The target is the coenzyme PQQ synthesis D protein from Bacteroides, or possibly one domain of it. The binder is a 124-residue nanobody. Every structure and outcome described here is a computational prediction, and none has been measured.

Target sequence: MFGKSNNKINILDVTPIRRSHISTYIMDDGRVRLGILRFKSKWVNKYFLPKKISPEIKVPLDVHGSEVWKLIDGNRTIRKIIIQLATHFENQVDYEERIVTYLYQLKKDQLIDFLSAR

Starting nanobody: QVQLQESGGGLVQAGGSLRLSCAASGRTLGDYAIGWFRQAPGKEREFVATVGWSDGSTVYADFVKGRFTLSRDNAKNMVYLQMNSLKPEDTAVYYCGAGKGWYGSPRPSRYDYWGQGTQVTVSS

In silico complex, binder last:
């Protein structure tokens, strides 16, 4: 950001982006499932899985997680995501914090990354 | 803070059954996903099953093959793992983990709180 007292980047101004190796499946009811590799090692997934077993585990997101995930496109700041979801969360007092916490958890689980504001 | 305690482990003959319980205290699990993992000596912690708390969606590791069933009791803040048709290779310490958010994951790094584990030993 700007100025010495504000040299930190405000988290609301970063842009989340999905990691490219995570598959996204949108179900008919609007919920999302993610394809996550069964093992962390690409070598294990490539060479040691039985041939009839998918290398992905399909992980369902709940309704709230699905709506946030749909807005993670590498072009939208966290601030914009929160604004667009205000109606979905009915402007509940802590919904911004819940969205931010969820995004940090997705990053920790290596499903997304954060692009710095520039 | 969430505190987790596993129970229900023990010694059982191959082909037998055990029911593991994961009791949560300190906070309600309304926003937490719960996962079961296991660890045999000298091996990494291995994903078994997970449930999303809000919608009850479950995911199982492929080695489960219908032998284990996850369930939960929201009123008691508990999650159960029913294990049937047990095999000697199921011998391990079983852990439950809890993590905030709106999904369960096969990765241990997803979970912030862990129980101390319960030993399951399956003899031939």
């Amino acid at each position: 950001m700007f100025g010495k007292s504000n040299n930190k980047i405000n988290i609301l101004d970063v842009t989340p982006i999905r990691r490219s190796h995570i598959s996204t499946y949108i179900m008919d009811d609007g919920r999302v499932r993610l394809g996550i590799l069964r093992f962390k090692s690409k070598w294990v997934n490539k060479y040691f899985l039985p041939k009839k077993i998918s290398p992905e585990i399909k992980v369902p997101l709940d309704v709230h997680g699905s709506e946030v995930w749909k807005l993670i496109d590498g072009n939208r700041t966290i601030r914009k995501i929160i604004i667009q979801l205000a109606t979905h969360f009915e402007n509940q007092v802590d919904y911004e914090e819940r969205i931010v916490t969820y995004l940090y958890q997705l990053k920790k689980d290596q499903l997304i990354d954060f692009l710095s504001a520039r | 803070q969430v505190q987790l305690q596993e129970s229900g482990g023990g010694l059982v003959q191959a082909g037998g059954s055990l029911r593991l319980s994961c009791a949560a205290s300190g906070r309600t699990l309304g926003d937490y996903a719960i996962g079961w993992f296991r660890q045999a000596p000298g091996k990494e912690r291995e994903f078994v099953a997970t449930v999303g708390w809000s919608d009850g969606s479950t995911v199982y590791a492929d080695f489960v093959k219908g032998r284990f069933t996850l369930s939960r009791d929201n009123a008691k803040n508990m999650v159960y793992l029913q294990m049937n048709s047990l095999k000697p290779e199921d011998t391990a310490v079983y852990y439950c983990g809890a993590g905030k958010g709106w999904y369960g994951s096969p990765r241990p790094s997803r979970y912030d709180y862990w129980g101390q584990g319960t030993q399951v030993t399956v003899s031939s």

Residues are numbered sequentially along each chain, not by an antibody scheme. The site on the target combines a strand (Val59, Pro60), loop residues (Arg38, Leu61, Asp62, Leu111) and helical surfaces (His64, Gly65, Val68, Phe89 and residues from Arg98 to Asp109). The starting nanobody meets it mainly through its CDR2 and CDR3 loops. Each mutant is built on, and compared with, the best design so far, called the template. All swaps are in the binder.

## Mutant 1: positions 55 and 99

What happens when p.Asp55Glu in CDR2 is combined with p.Gly99Asn in CDR3? The mutant scores far below the template and is set aside.

Asp55 forms a salt bridge with target Arg31 and lies against target Asp62, while Gly99 makes no steady contact. The mutant cannot be placed reliably on the target. A longer acid may misalign the bridge, or CDR3 may need glycine's flexibility, but the two effects cannot be separated.

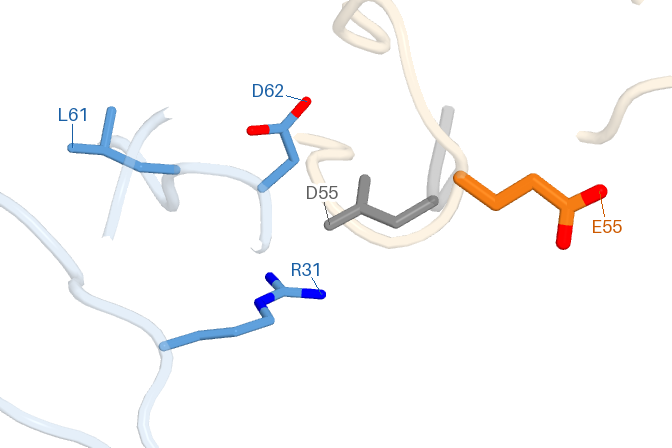
The p.Asp55Glu swap near target Arg31, Leu61 and Asp62, with the old side chain gray, the new one orange and target residues blue. These views use one predicted model apiece and draw its polar contacts as dashes; the discussion ignores those that don't recur across predictions.

## Mutant 2: positions 101 and 110

How does CDR3 respond to p.Gly101Leu with p.Arg110Asn? This mutant is expected to be a stronger binder and becomes the template.

Gly101 has no lasting contact, whereas leucine rests against target Gln105. Arg110 only leans on target Asp109, but asparagine hydrogen-bonds to target Lys108, Asp109 and the backbone of Gln105, against which it also packs. Binder Tyr103 gains contact with Gln105 too, though binder Ser54 loses its hydrogen bond to target Asp62. A closer fit along the helix probably explains the gain, and the credit belongs to the pair.

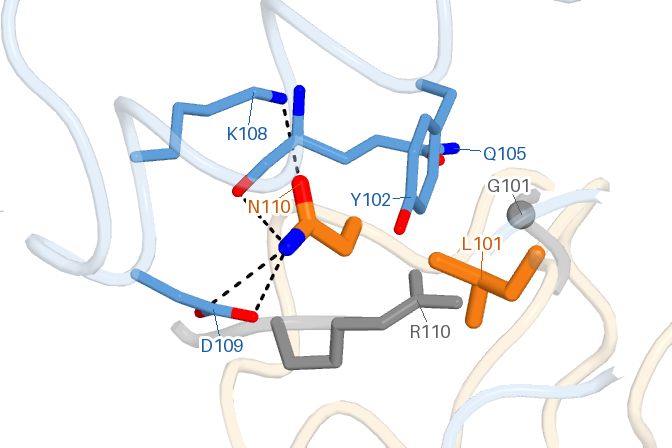
The p.Arg110Asn and p.Gly101Leu swaps with target Tyr102, Gln105, Lys108 and Asp109.

## Mutant 3: positions 31 and 109

What follows from p.Asp31Trp in CDR1 and p.Ser109Tyr in CDR3? The mutant falls far below the template, which stays.

In the template, Asp31 makes a salt bridge with target Arg98, and the backbone of Ser109 hydrogen-bonds to target Lys108. The new rings merely pack against those same partners, and binder Arg107 loses its hold on Lys108. Trading polar bonds for bulk seems a poor exchange here, although either swap could be the main cause.

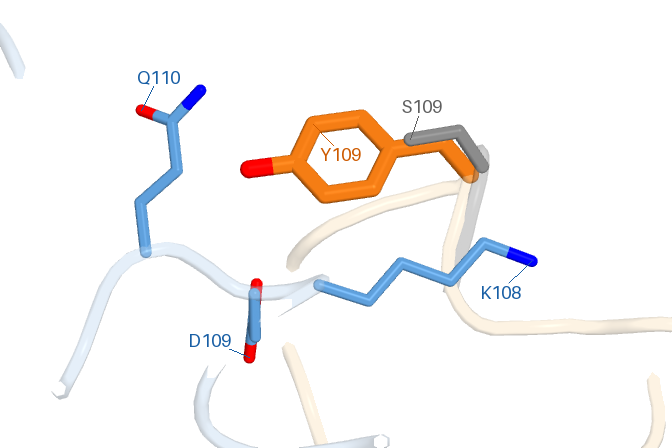
The p.Ser109Tyr swap near target Lys108, Asp109 and Gln110, with the old binder overlaid on the new pose.

## Mutant 4: position 103

What does p.Tyr103Ser do in the middle of CDR3? A much weaker binder is expected, so the template is kept.

Tyr103 nestles among target Val59, Leu61, Tyr102, Gln105 and Leu106. It also hydrogen-bonds to target Asp109 and to the backbone of Gln105 and Leu106. With serine, no dependable pose emerges. Serine has a hydroxyl, but presumably it can neither fill this largely hydrophobic pocket nor reach those polar partners.

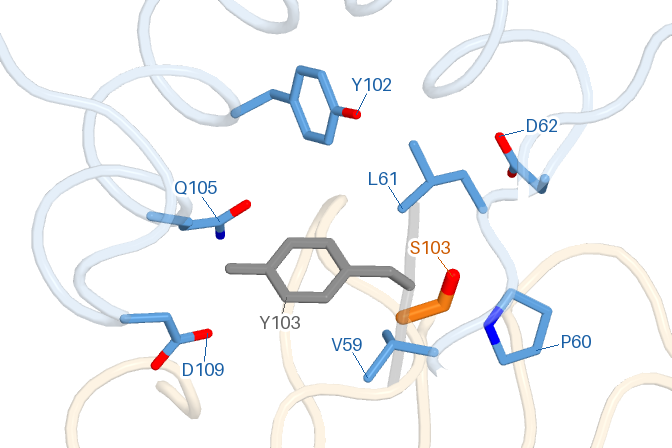
The p.Tyr103Ser mutant overlaid on the template's pose, with target Val59, Leu61, Tyr102, Gln105 and Asp109.

## Mutant 5: position 105

How does p.Ser105Glu, also in CDR3, fare? It scores far below the template and is dropped.

Ser105 hydrogen-bonds to target Asp109, while the glutamate mutant finds no convincing position on the target. The likely reason is that a small hydrogen-bond donor gives way to a longer, negatively charged side chain beside another carboxylate.

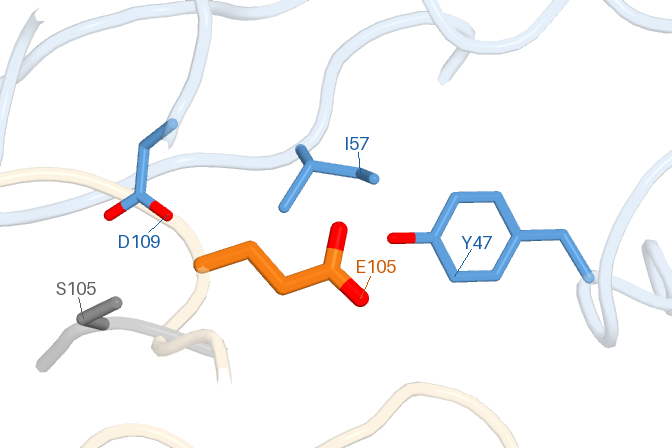
The p.Ser105Glu mutant overlaid on the template's pose, with target Tyr47, Ile57 and Asp109.

## Mutant 6: position 54

What is the effect of p.Ser54Lys in CDR2? The mutant scores about level with the template, which remains in place.

Ser54 has had no steady contact since mutant 2, and lysine makes none either. Target Asp62 is nearby, but an opposite charge in the neighborhood does not guarantee a salt bridge.

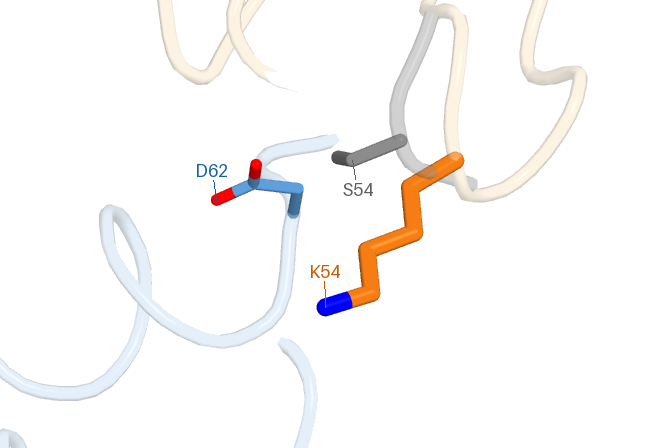
The p.Ser54Lys swap with target Asp62.

## Mutant 7: position 107

Where does p.Arg107Asn in CDR3 leave the design? It scores above the template and takes its place.

Arg107 packs against target Lys108, hydrogen-bonds to its backbone and forms a salt bridge with target Asp109. Asparagine keeps the backbone bond and meets Asp109 with a hydrogen bond instead. The packing on Lys108 goes, as does that of binder Val59 on target Pro60. These contacts do not explain the gain, though a short, neutral side chain may sit more easily beside the positive Lys108.

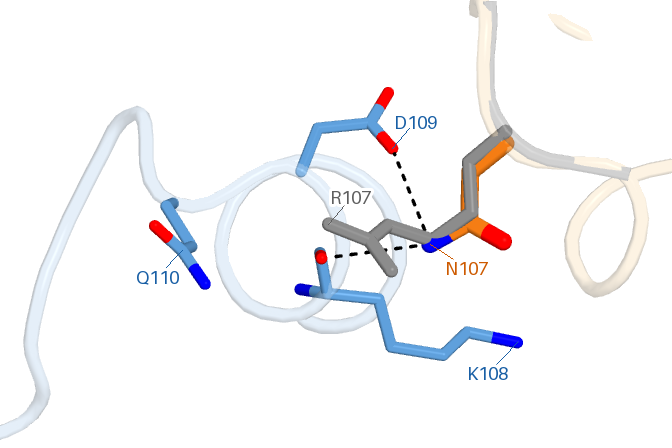
The p.Arg107Asn swap with target Lys108, Asp109 and Gln110.

## Mutant 8: position 31

What comes of p.Asp31Tyr in CDR1? This mutant is expected to be a weaker binder and is not carried forward.

Aspartate pairs with target Arg98, whereas tyrosine holds no steady contact. Tryptophan in mutant 3 removes the same salt bridge, so both results suggest that an acid suits this position better than an aromatic ring.

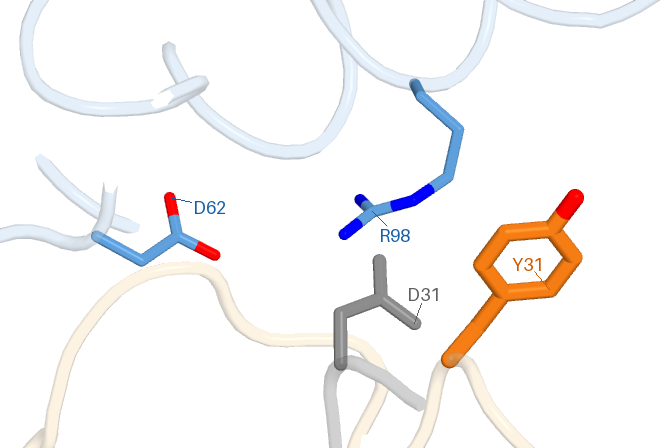
The p.Asp31Tyr swap with target Asp62 and Arg98.

## Mutant 9: positions 101 and 110

What if p.Leu101Gly and p.Asn110Arg restore the starting residues in the present template? The result scores far below it and is discarded.

Leu101 and Asn110 both lie against target Gln105, and Asn110 hydrogen-bonds to target Lys108 and Asp109. Without them, the complex has no reliable pose. This supports the value of the pair without separating its members. The mutant differs from the start only by Asn107, so the benefit of that residue may depend on these neighbors.

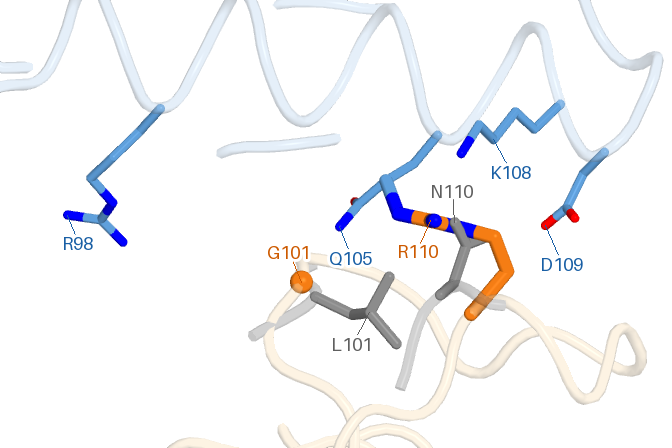
The p.Asn110Arg and p.Leu101Gly swaps with target Arg98, Gln105, Lys108 and Asp109.

## Mutant 10: position 105

How does CDR3 take p.Ser105Phe? The mutant is expected to bind much more weakly, and the template is unchanged.

Phenylalanine packs against target Ile36, Val59 and Asp109 but cannot make serine's hydrogen bond to Asp109. Nearby, binder Leu101 loses target Gln105, binder Tyr103 stops packing on Asp109, and binder Asn107 lets go of the target Lys108 backbone. The ring appears to nudge the loop out of place. Together with the glutamate result, this points to a need for a small hydrogen-bond donor.

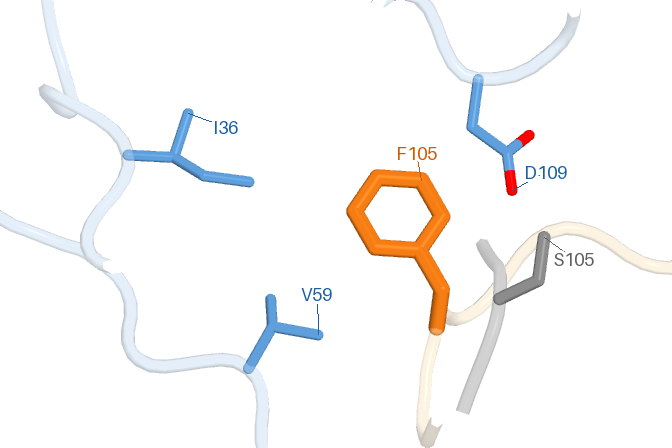
The p.Ser105Phe swap with target Ile36, Val59 and Asp109.

## Mutant 11: positions 57 and 105

What does p.Ser57Arg in CDR2 do alongside p.Ser105Glu in CDR3? The mutant lands far below the template and goes no further.

Ser57 touches target Pro60 and Ser105 bonds to target Asp109, but the mutant's placement is uncertain. Glutamate alone has this effect in mutant 5. Arginine therefore offers no rescue, and its own effect remains unknown.

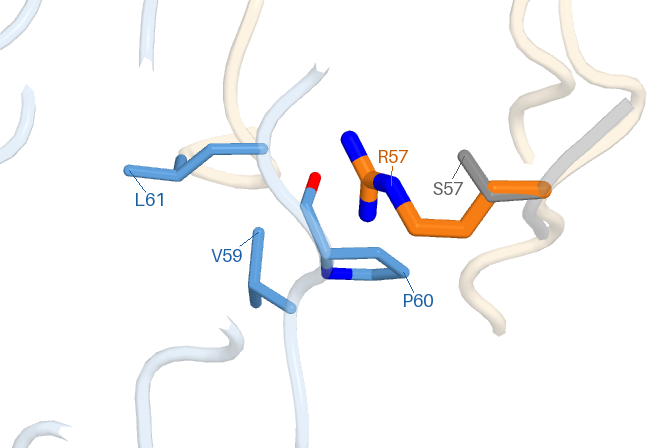
The p.Ser57Arg swap overlaid on the template's pose, with target Val59, Pro60 and Leu61.

## Mutant 12: position 33

What does p.Ala33Arg in CDR1 bring? It is expected to give a stronger binder, and this mutant becomes the template.

Neither alanine nor arginine makes steady contact with the target, so the interface offers no explanation. Arginine might support the conformation of the neighboring loops, but that is conjecture.

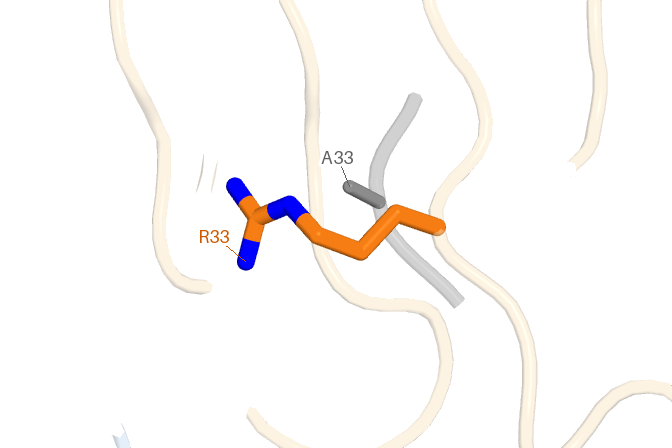
The p.Ala33Arg swap, with no target residue close enough to be drawn.

## Mutant 13: positions 103 and 107

How do p.Tyr103Ser and p.Asn107Arg act together in CDR3? They score far below the template, and neither is kept.

Tyr103 fills its pocket, here including target Leu111, while Asn107 hydrogen-bonds to target Asp109. The mutant yields no trustworthy pose. Mutant 4 also has Ser103 and Arg107 and behaves alike, so losing the tyrosine is probably the main cause.

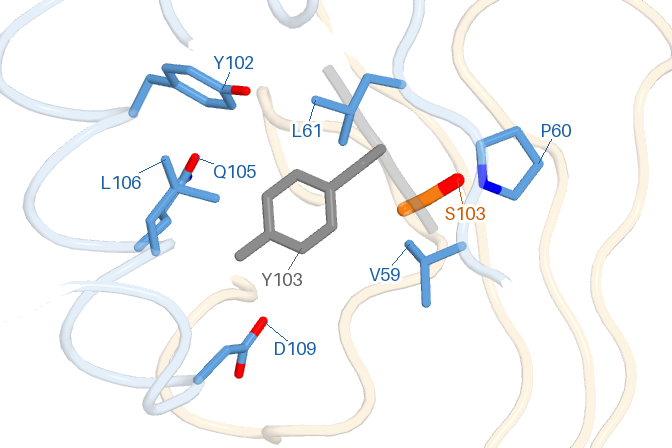
The p.Tyr103Ser swap overlaid on the template's pose, with target Val59, Leu61, Tyr102, Leu106 and Asp109.

## Mutant 14: position 103

What happens with p.Tyr103Arg? A far weaker binder is expected, and the template stands.

Arginine is long and could in principle pair with target Asp109, as tyrosine does through a hydrogen bond. Yet the mutant settles into no credible pose. A flexible, charged side chain is probably a poor substitute for a ring among target Val59, Leu61 and Leu106.

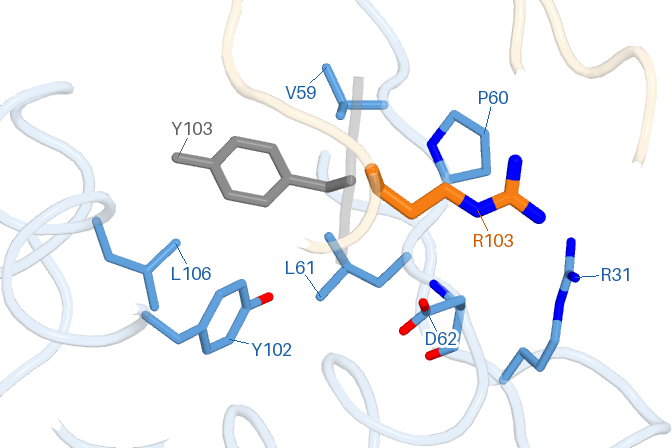
The p.Tyr103Arg swap with target Val59, Leu61, Asp62, Tyr102 and Leu106.

## Mutant 15: position 109

What is the outcome of p.Ser109Gly in CDR3? Mutant and template score much the same, so serine stays.

This position hydrogen-bonds to target Lys108 through its backbone, and glycine preserves that bond. Binder Asn110 loses its own bond to Lys108 at no evident cost. The serine side chain appears dispensable.

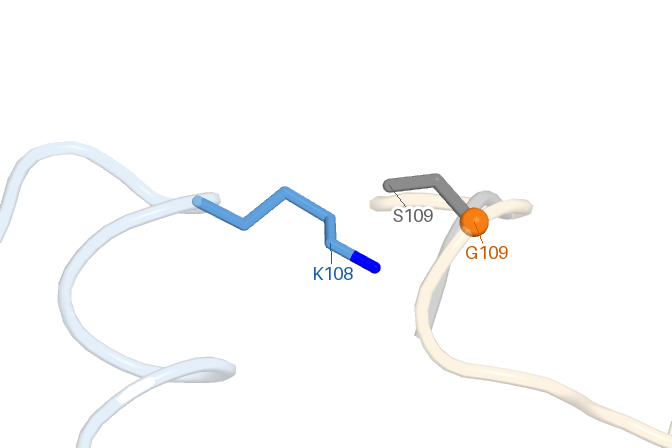
The p.Ser109Gly swap with target Lys108.

## Mutant 16: positions 100 and 102

How does CDR3 fare with p.Lys100Tyr and p.Trp102Ile? The mutant scores far below the template and is left behind.

At position 100, tyrosine repeats lysine's packing on target Arg98 and its backbone bond to target Gln105. Trp102 lies among target Asp62, His64, Gly65, Phe89, Arg98, Ile99 and Tyr102. Isoleucine keeps the backbone-to-backbone bond with Asp62 and gains contact with target Gln105 and Leu106, but no longer reaches Phe89, Arg98 or Ile99. Binder Tyr103 also loses target Tyr102, while binder Asp31 regains its salt bridge with Arg98. An underfilled tryptophan pocket is the likeliest explanation, though neither swap is tested alone.

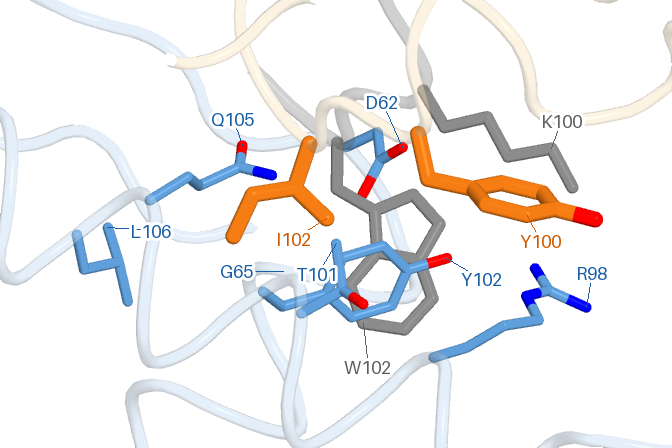
The p.Trp102Ile and p.Lys100Tyr swaps with target Asp62, Gly65, Arg98, Tyr102, Gln105 and Leu106.

## Mutant 17: position 103

What does p.Tyr103Leu produce? This mutant is expected to be a much weaker binder, so the template is retained.

Leucine still touches target Val59, Tyr102 and Leu106. It loses tyrosine's packing on target Leu61, Gln105, Asp109 and Leu111, along with the hydrogen bonds to Asp109 and the Gln105 backbone. New contacts from binder Val59 and Gly104 to target Pro60 do not compensate. Taken with serine and arginine, this suggests that the pocket needs both a broad ring and a polar tip.

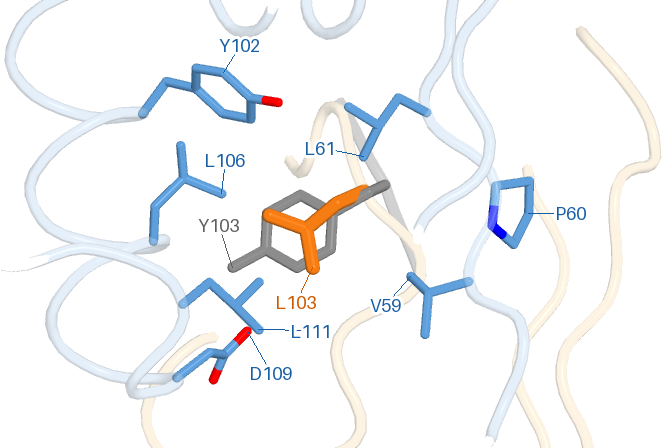
The p.Tyr103Leu swap with target Val59, Leu61, Tyr102, Leu106, Asp109 and Leu111.

## The resulting design

The best design overall is mutant 12, which carries p.Ala33Arg, p.Gly101Leu, p.Arg107Asn and p.Arg110Asn. It scores far above the starting nanobody, and its interface is predicted with confidence.

Final sequence: QVQLQESGGGLVQAGGSLRLSCAASGRTLGDYRIGWFRQAPGKEREFVATVGWSDGSTVYADFVKGRFTLSRDNAKNMVYLQMNSLKPEDTAVYYCGAGKLWYGSPNPSNYDYWGQGTQVTVSS

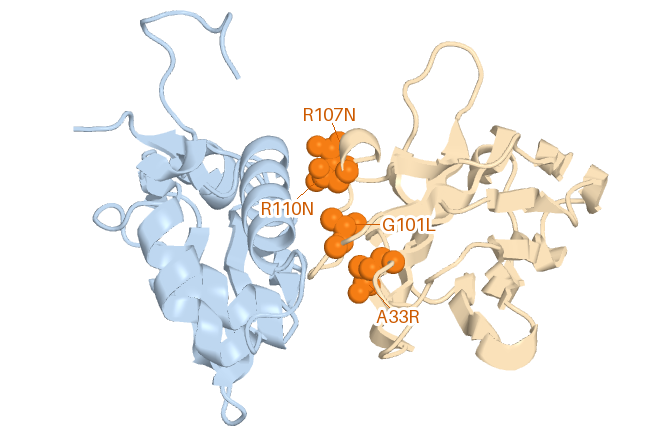
The whole final complex, with the target pale blue, the binder pale orange and the side chains that differ from the start as orange spheres.

## What this target wants

The predictions favor an interface carried by CDR3 and anchored by neighboring aromatic residues. Binder Trp102 fills the pocket between target His64, Phe89 and Ile99 while bonding to the Asp62 backbone. Binder Tyr103 packs among target Val59, Leu61 and Leu106 and hydrogen-bonds to Asp109.

Around target Lys108 and Asp109, they favor short, neutral hydrogen-bonding side chains: binder Ser105, Asn107 and Asn110, the last together with Leu101 against target Gln105. Outside CDR3, Arg33 is favored for reasons the contacts do not reveal, and framework Asp62 keeps its salt bridge with target Arg38. Binder Asp31 is preferred to tyrosine, although its bridge to target Arg98 comes and goes. Lysine at binder position 54 and glycine at 109 make little difference.

The predictions argue against serine, arginine or leucine at binder position 103, and against an acid or a bulky ring at 105. On evidence from paired swaps only, they also discourage shrinking Trp102, placing rings at 31 and 109, and combining Glu55 with Asn99.